# Side-chain swaps in a minibinder for lipoate-protein ligase

The target is lipoate-protein ligase from Methanosarcinales.

Target sequence: MSRRIGLYKSRGGLIRCEVTLDRDRIRDIILSGDFFLYPEDALIHVTDALYGLSIRSREALVRAIENVYAEYGIISPGCEPADFVSAIRDAIKEENEGVTGEWMSGV

Starting minibinder sequence: MSEEEFERRFEEIKERLFNVIREKAKESGLPVSDEEIKMYINNIDRVRSGELDHLEENIEEKAETLVDFLKERKEKQ

Modelled complex:
């Protein structure tokens, strides 16, 4: 499975997603960017919650992140769970048209 | 960009962001300490070399976003 890259600009910062899939399930995922995220280990909890989930249900992906936000008191001004899912969905699009073309390599 | 140049530039951008946040907070009457502002800035996720331009170009919007968030949060408490 090749690594896929997606980008999403939230008001709080740019979100970059690198994901590999096993069929329709997340095998590995890295989220990065310049968004605020607190507490310090919040991103680990978010990515842990996404491993193994199906990409077919946007709502399930959002809910998984929302649950982690609630459990760990995550704060990310201008960046919501749905914004991370938007970056994931951008990464899995068959073609990255227009908006993300320059960002495919991540440099 | 060398790793040293990246780190120096990143620290400079964070210092600018700090000053803008502090000014906007004062203008908005938000009681926030320098240390609380620094806490949010120091928890910006890992920034890649190519993302420094985006961060620098968006300092004003990012500062306003944080101040708006903190005001709304305190008003609801």
């Amino acid at each position: 499975m090749s690594r896929r890259i997606g980008l999403y600009k939230s008001r709080g910062g740019l979100i970059r997603c690198e994901v590999t899939l096993d069929r329709d399930r997340i095998r590995d995922i890295i989220l990065s960017g310049d968004f605020f995220l607190y507490p310090e280990d919040a991103l680990i909890h978010v990515t842990d919650a996404l491993y193994g989930l199906s990409i077919r249900s946007r709502e399930a992906l959002v809910r998984a992140i929302e649950n982690v936000y609630a459990e760990y008191g995550i704060i990310s001004p201008g960046c919501e769970p749905a914004d991370f899912v938007s970056a994931i969905r951008d990464a899995i699009k068959e073609e990255n048209e227009g908006v993300t073309g320059e960002w495919m390599s991540g440099v | 960009m060398s790793e040293e140049e990246f780190e120096r530039r990143f620290e400079e951008i964070k210092e600018r962001l700090f000053n803008v946040i502090r000014e906007k907070a004062k203008e908005s009457g938000l009681p926030v300490s320098d240390e609380e502002i620094k806490m949010y800035i120091n928890n910006i996720d890992r920034v890649r070399s190519g993302e420094l331009d985006h961060l620098e170009e968006n300092i004003e919007e990012k500062a306003e976003t944080l101040v708006d968030f903190l005001k709304e949060r305190k008003e609801k408490q």

All structures and outcomes here are computed, so each verdict reflects a predicted interface rather than a measured affinity.

## 1. I44M

In the starting design, our first baseline, the binder's loop residue Ile44 rests against the target's Asp34 and Phe36. Swapping it for methionine is predicted to be deleterious. Met44 keeps the same neighbors, so the cause is unclear, though isoleucine's shape may fit better.

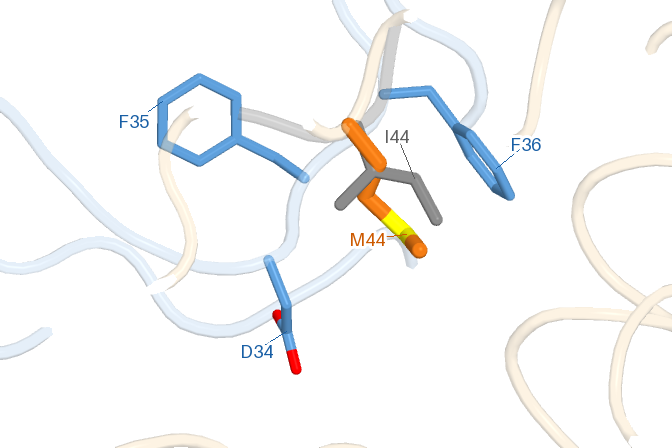
I44M beside target Asp34 and Phe36, with the old side chain gray, the new one orange and target residues blue. These views use one predicted model apiece and draw its polar contacts as dashes; the discussion ignores those that don't recur across predictions.

## 2. Y40F+E51H

Binder Tyr40, in helix 2, contacts the target's Phe36 and Pro77, while Glu51, in helix 3, only grazes target Leu14, Arg16, Gly33 and Asp34. Predicted binding is weaker. Phe40 preserves the tyrosine's contacts, and His51 settles against Leu14 and Arg16. Removing a negative charge near Arg16 may hurt, but the swaps cannot be separated.

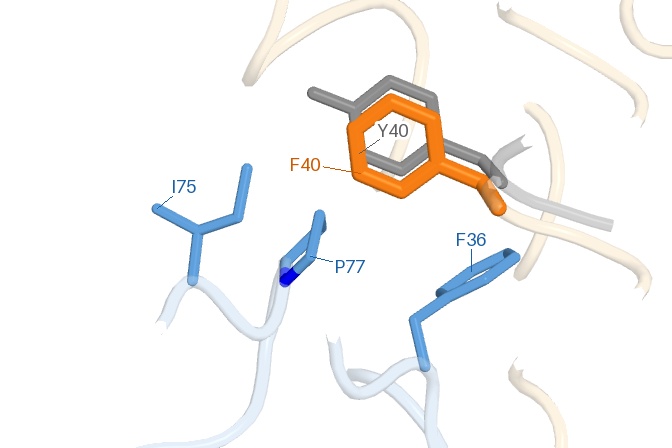
Y40F with target Phe36, Ile75 and Pro77.

## 3. I41K+K62I

Binder Ile41, in helix 2, brushes the target's Phe36. Lys62, in helix 3, lies against that ring and hydrogen-bonds to the backbone of target Gly12 and Asp34. The modelled interface deteriorates sharply. Lys41 finds no lasting partner, and Ile62 touches Asp34 and Phe36 without the hydrogen bonds. Losing lysine's amino group is a plausible cause, though nearby contacts also shift.

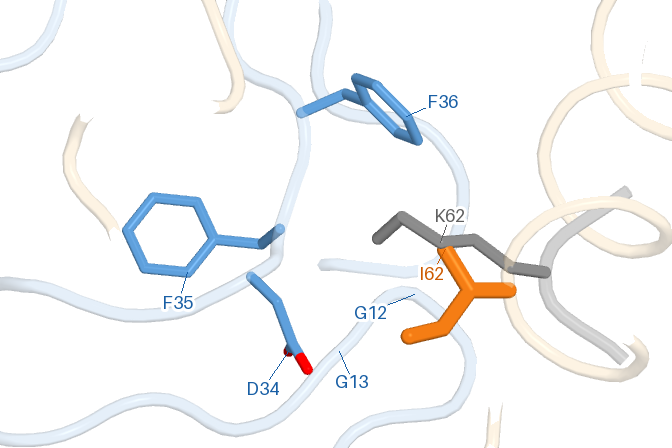
K62I with target Gly12, Asp34 and Phe36.

## 4. D45P

The binder's loop residue Asp45 hydrogen-bonds to the backbone of target Gly33 and shares a main-chain hydrogen bond with target Phe35. The swap is predicted to be neutral, and the baseline stays. Proline, which has no backbone NH, loses these bonds but leans against Phe35, while binder Glu61 gains a salt bridge to target Lys9. Gains and losses may cancel.

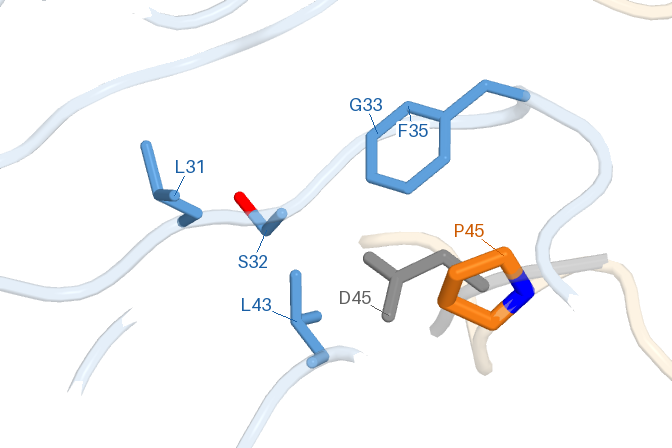
D45P with target Gly33, Phe35 and Leu43.

## 5. K62T+E64K

This variant replaces the binder's hydrogen-bonding Lys62 along with Glu64, which sits in helix 3 and skims the target's Arg11. The modelled interaction gets much weaker. Thr62 retains only the contact with target Phe36, and Lys64 has no stable partner. Threonine is probably too short to reach the target's backbone, and a positive charge near Arg11 could add to the cost.

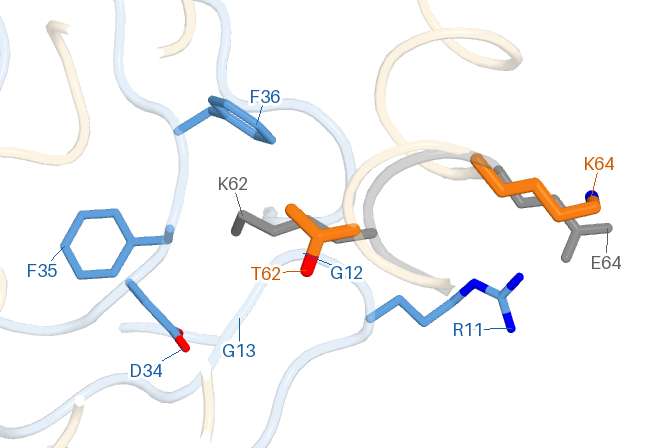
K62T+E64K with target Arg11, Gly12, Asp34 and Phe36.

## 6. T65S

Binder Thr65, in helix 3, both nestles against and hydrogen-bonds to the target's Arg11. With serine, the predicted effect is negative. Ser65 still touches Arg11, but the hydrogen bond disappears. Threonine's methyl group may help hold the hydroxyl in position.

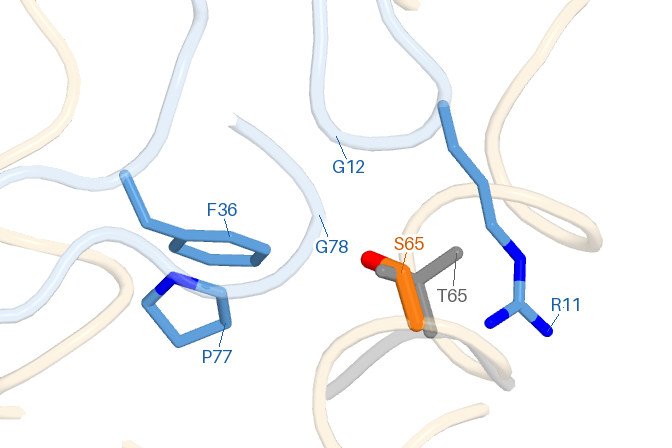
T65S with target Arg11 and Gly12.

## 7. M39K+E51H

Binder Met39, in helix 2, lies against the target's Tyr38, and Glu51 sits loosely near target Arg16. This pair weakens predicted binding. Lys39 still reaches Tyr38, while His51 now contacts target Gly33. Both variants containing His51 lose ground, which hints that an acid suits this position, although neither tests it alone.

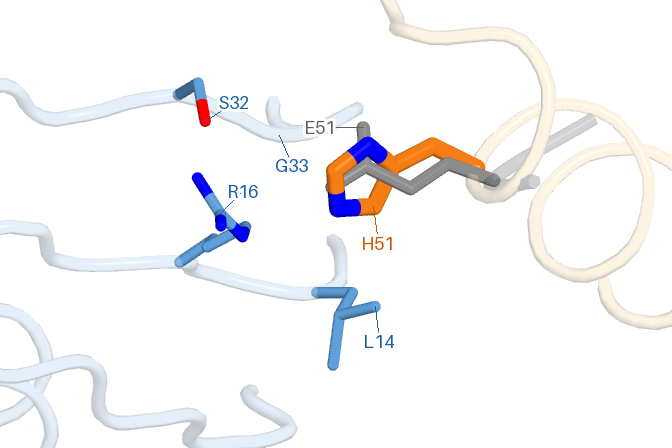
E51H with target Leu14, Arg16 and Gly33.

## 8. D68L+F69Y

In binder helix 3, Asp68 forms a salt bridge with the target's Arg11, and Phe69 covers target Ile75 and Pro77. The modelled interface deteriorates. Tyr69 keeps both hydrophobic contacts, but Leu68 makes no steady contact at all. The broken charge pair is the more obvious suspect.

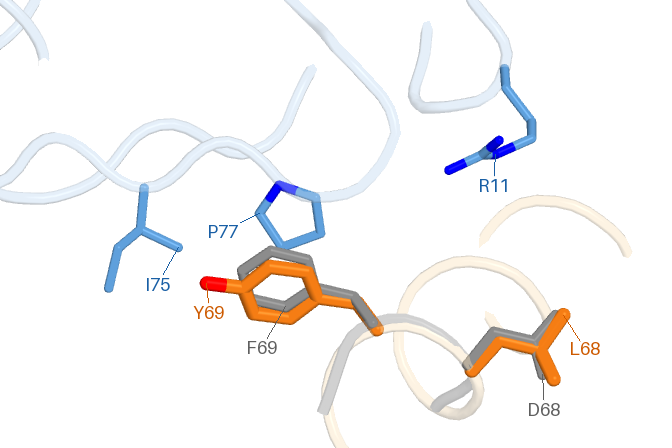
D68L+F69Y with target Arg11, Ile75 and Pro77.

## 9. I44F+D45N

Two binder loop residues change: Ile44, which touches target Asp34 and Phe36, and Asp45, which bonds to the backbone of target Gly33 and Phe35. The variant is predicted to be deleterious. Phe44 trades Asp34 for Phe35, and Asn45 loses its hydrogen bonds and merely grazes target Glu40. The bulky ring may displace the loop, and new hydrogen bonds from binder Asn43 and Glu51 apparently fail to compensate.

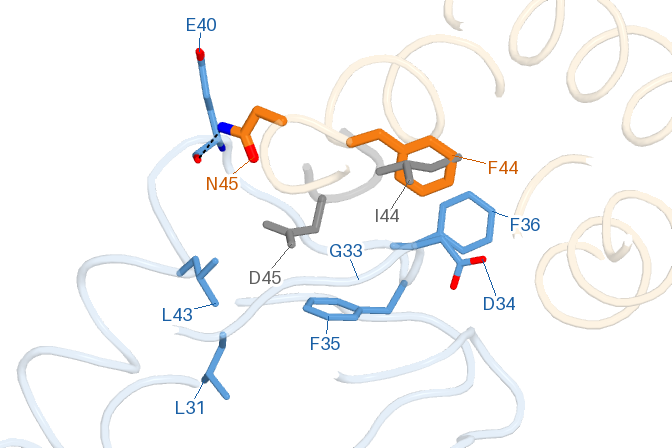
I44F+D45N with target Asp34, Phe35, Phe36 and Glu40.

## 10. M39K+N58S

Binder Met39 contacts the target's Tyr38, and Asn58, in helix 3, hydrogen-bonds to target Lys9. Predicted binding is weaker. Lys39 stays against Tyr38 and Ser58 loses touch with the target, while binder Lys62 gains a salt bridge to target Asp34. Serine's shorter reach could be responsible, as could lysine being less hydrophobic than methionine.

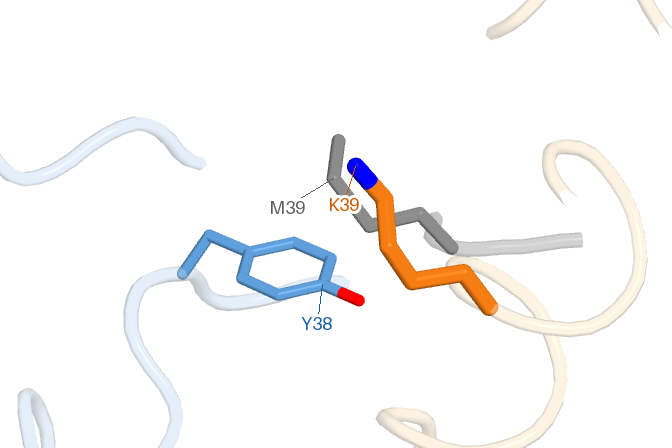
M39K with target Tyr38.

## 11. D68W+F69V

These swaps replace the binder's Asp68, paired with target Arg11, and Phe69, which spans target Ile75 and Pro77. The predicted effect is strongly negative. Trp68 finds no regular partner, Val69 reaches only Pro77, and binder Ile44 slips off target Asp34. Losing the salt bridge and shrinking the hydrophobic cover probably add up.

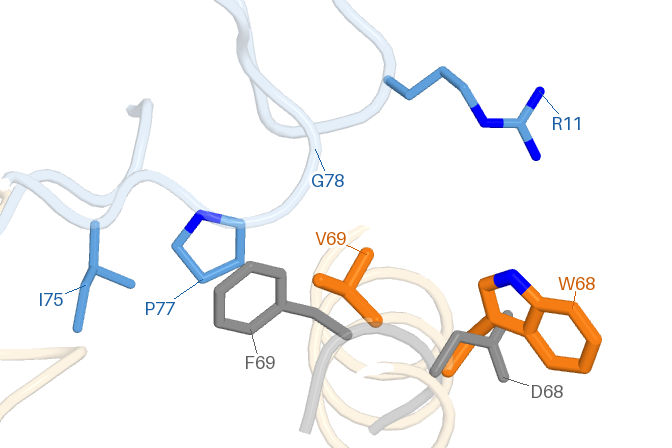
D68W+F69V with target Arg11, Ile75 and Pro77.

## 12. D68L

Here binder Asp68, the salt-bridge partner of target Arg11, is swapped alone. The modelled interaction gets weaker. Leu68 again fails to engage the target, and a new hydrogen bond from binder Glu51 to target Ser32 does not make up for it. This suggests that the charge pair matters, and that its loss could account for variant 8.

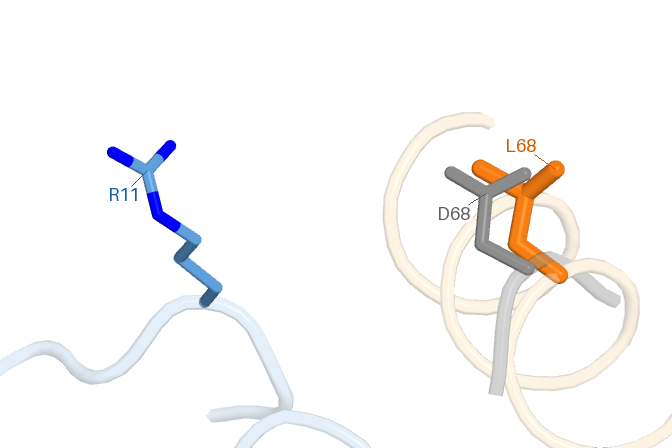
D68L with target Arg11.

## 13. I41V

Binder Ile41 makes only glancing contact with the target's Phe36. Trimming it to valine is predicted to be deleterious. Val41 brushes the same ring, and binder Asn43 even gains a hydrogen bond to the backbone of target Leu37, so the contacts do not explain the result.

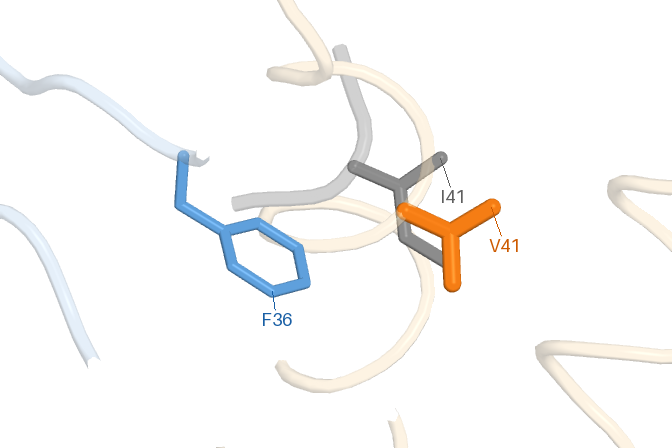
I41V with target Phe36.

## 14. I44V+E64L

Binder Ile44 sits against the target's Asp34 and Phe36, and Glu64 lies at the fringe of target Arg11. The modelled interface deteriorates. Val44 keeps both neighbors, while Leu64 has no consistent contact. A looser fit at 44 or the missing negative charge near Arg11 could each contribute.

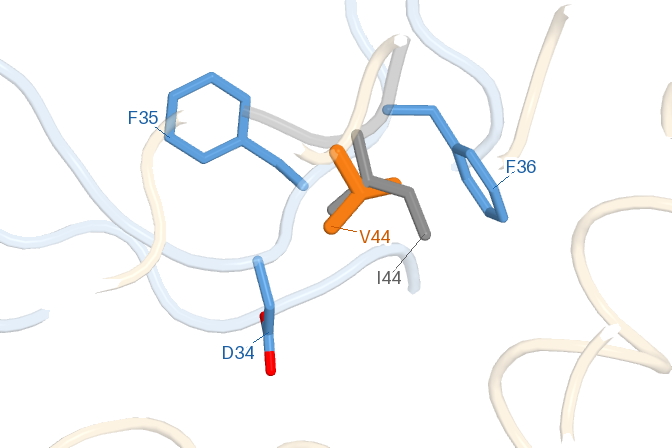
I44V with target Asp34, Phe35 and Phe36.

## 15. N58E+T65D

Binder Asn58 and Thr65 hydrogen-bond to the target's Lys9 and Arg11, respectively. With acids at both positions, predicted binding is far weaker. The binder can no longer be placed reliably, so there are no new contacts to interpret. Putting opposite charges near basic residues does not guarantee a fit.

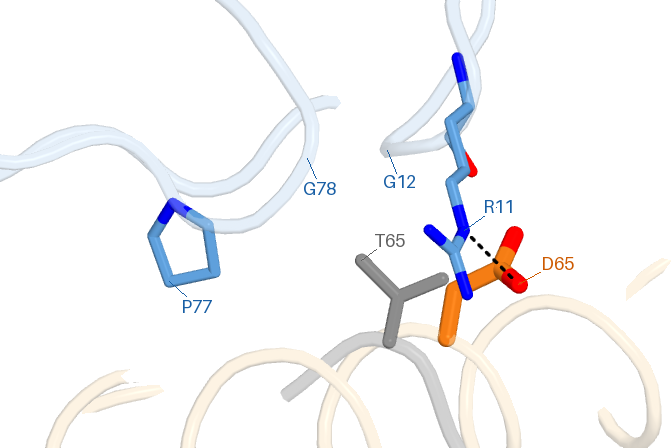
T65D with target Arg11 and Gly12.

## 16. D45P+R46G

In the binder's loop, Asp45 bonds to the backbone of target Gly33 and Phe35, while Arg46 only skims target Ser32 and Gly33. The modelled interface improves greatly, and this variant becomes the baseline. Pro45 now tucks against target Leu37 and Leu43. Binder Gly46 and Val47 form main-chain hydrogen bonds with Gly33, which binder Glu51 also contacts.

Since D45P alone is neutral, the gain appears to need the glycine, either by itself or with the proline. Glycine can adopt backbone angles that are difficult for other residues, which may let the loop settle onto the target.

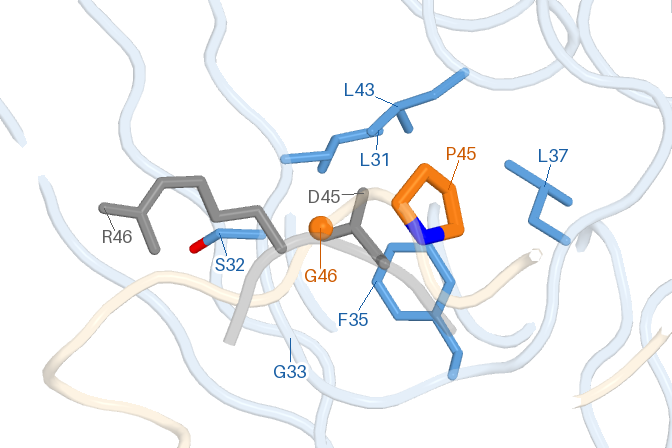
D45P+R46G with target Gly33, Leu37 and Leu43.

## 17. I44T+K62M

On the new baseline, these swaps replace binder Ile44, next to target Phe36, and Lys62, which bonds to the backbone of target Gly12 and Asp34. The variant is predicted to be strongly deleterious. Thr44 makes only faint contact, Met62 keeps just Phe36, and binder Val47 loses its bond to target Gly33. Methionine has roughly lysine's length but lacks its amino group. Every variant replacing Lys62 suffers a large predicted loss, though always alongside a second swap.

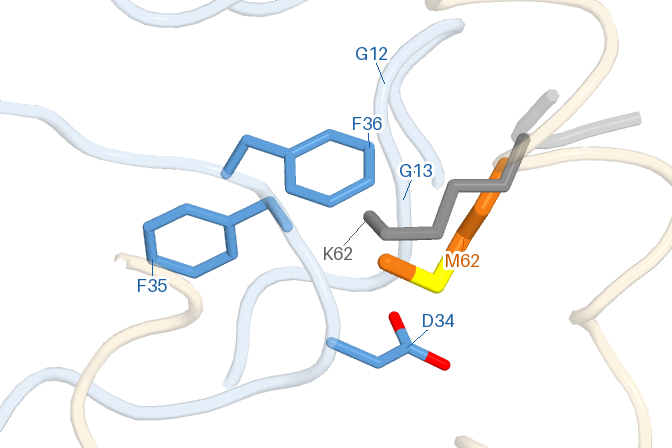
K62M with target Gly12, Asp34 and Phe36.

## 18. E51D

Binder Glu51 lies against the target's Gly33 in the baseline. With aspartate, predicted binding is stronger, and the swap is kept. Asp51 forms a salt bridge with target Arg16. The charge is unchanged, so the shorter side chain probably positions it better, and it may also offset the repulsion between Arg16 and binder Arg48.

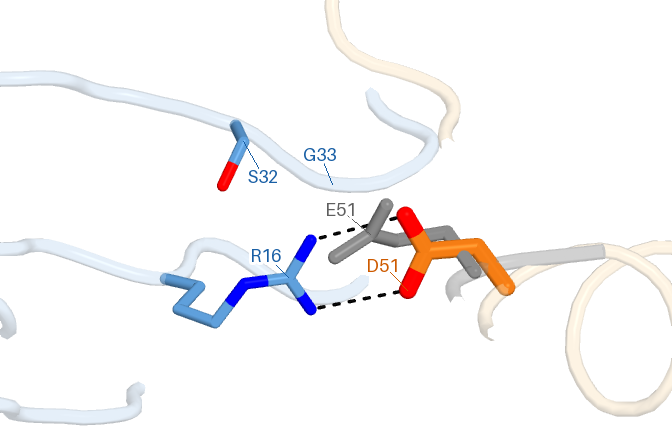
E51D with target Arg16, Ser32 and Gly33.

## The final design and what the target favors

The best design is D45P+R46G+E51D. Its interface is confidently modelled, and its predicted binding is far stronger than that of the starting design.

Final sequence: MSEEEFERRFEEIKERLFNVIREKAKESGLPVSDEEIKMYINNIPGVRSGDLDHLEENIEEKAETLVDFLKERKEKQ

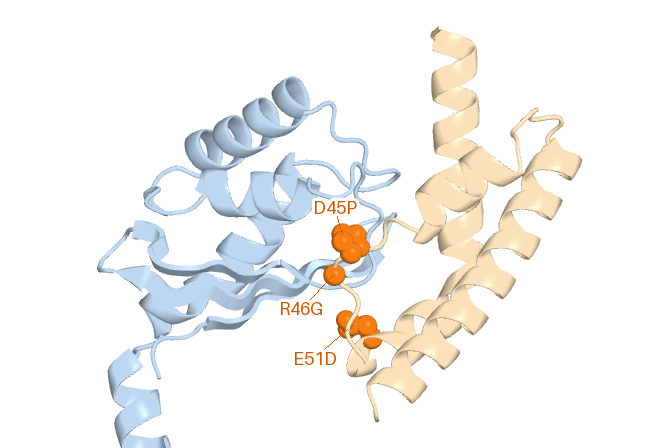
The final complex, with the target pale blue, the binder pale orange and the changed side chains as orange spheres.

The predictions favor a binder loop that fits closely along the target's backbone. Pro45 meets target Leu37 and Leu43, while Gly46 and Val47 hydrogen-bond to target Gly33. Isoleucine fares best at binder position 44, against target Asp34 and Phe36. Binder Tyr40, Leu66 and Phe69 provide large hydrophobic side chains for the patch formed by target Phe36, Ile75 and Pro77, and binder Met39 covers target Tyr38.

Polar groups appear to need precise placement. The models favor lysine at binder position 62 to reach the backbone of target Gly12 and Asp34, threonine at 65 and aspartate at 68 for target Arg11, and aspartate at 51 for target Arg16.

The predictions argue against replacing Lys62 or Asp68 with uncharged residues, resizing Ile44, or adding acids at 58 and 65 together, though much of that evidence comes from paired swaps. Even small trims such as I41V and T65S weaken predicted binding.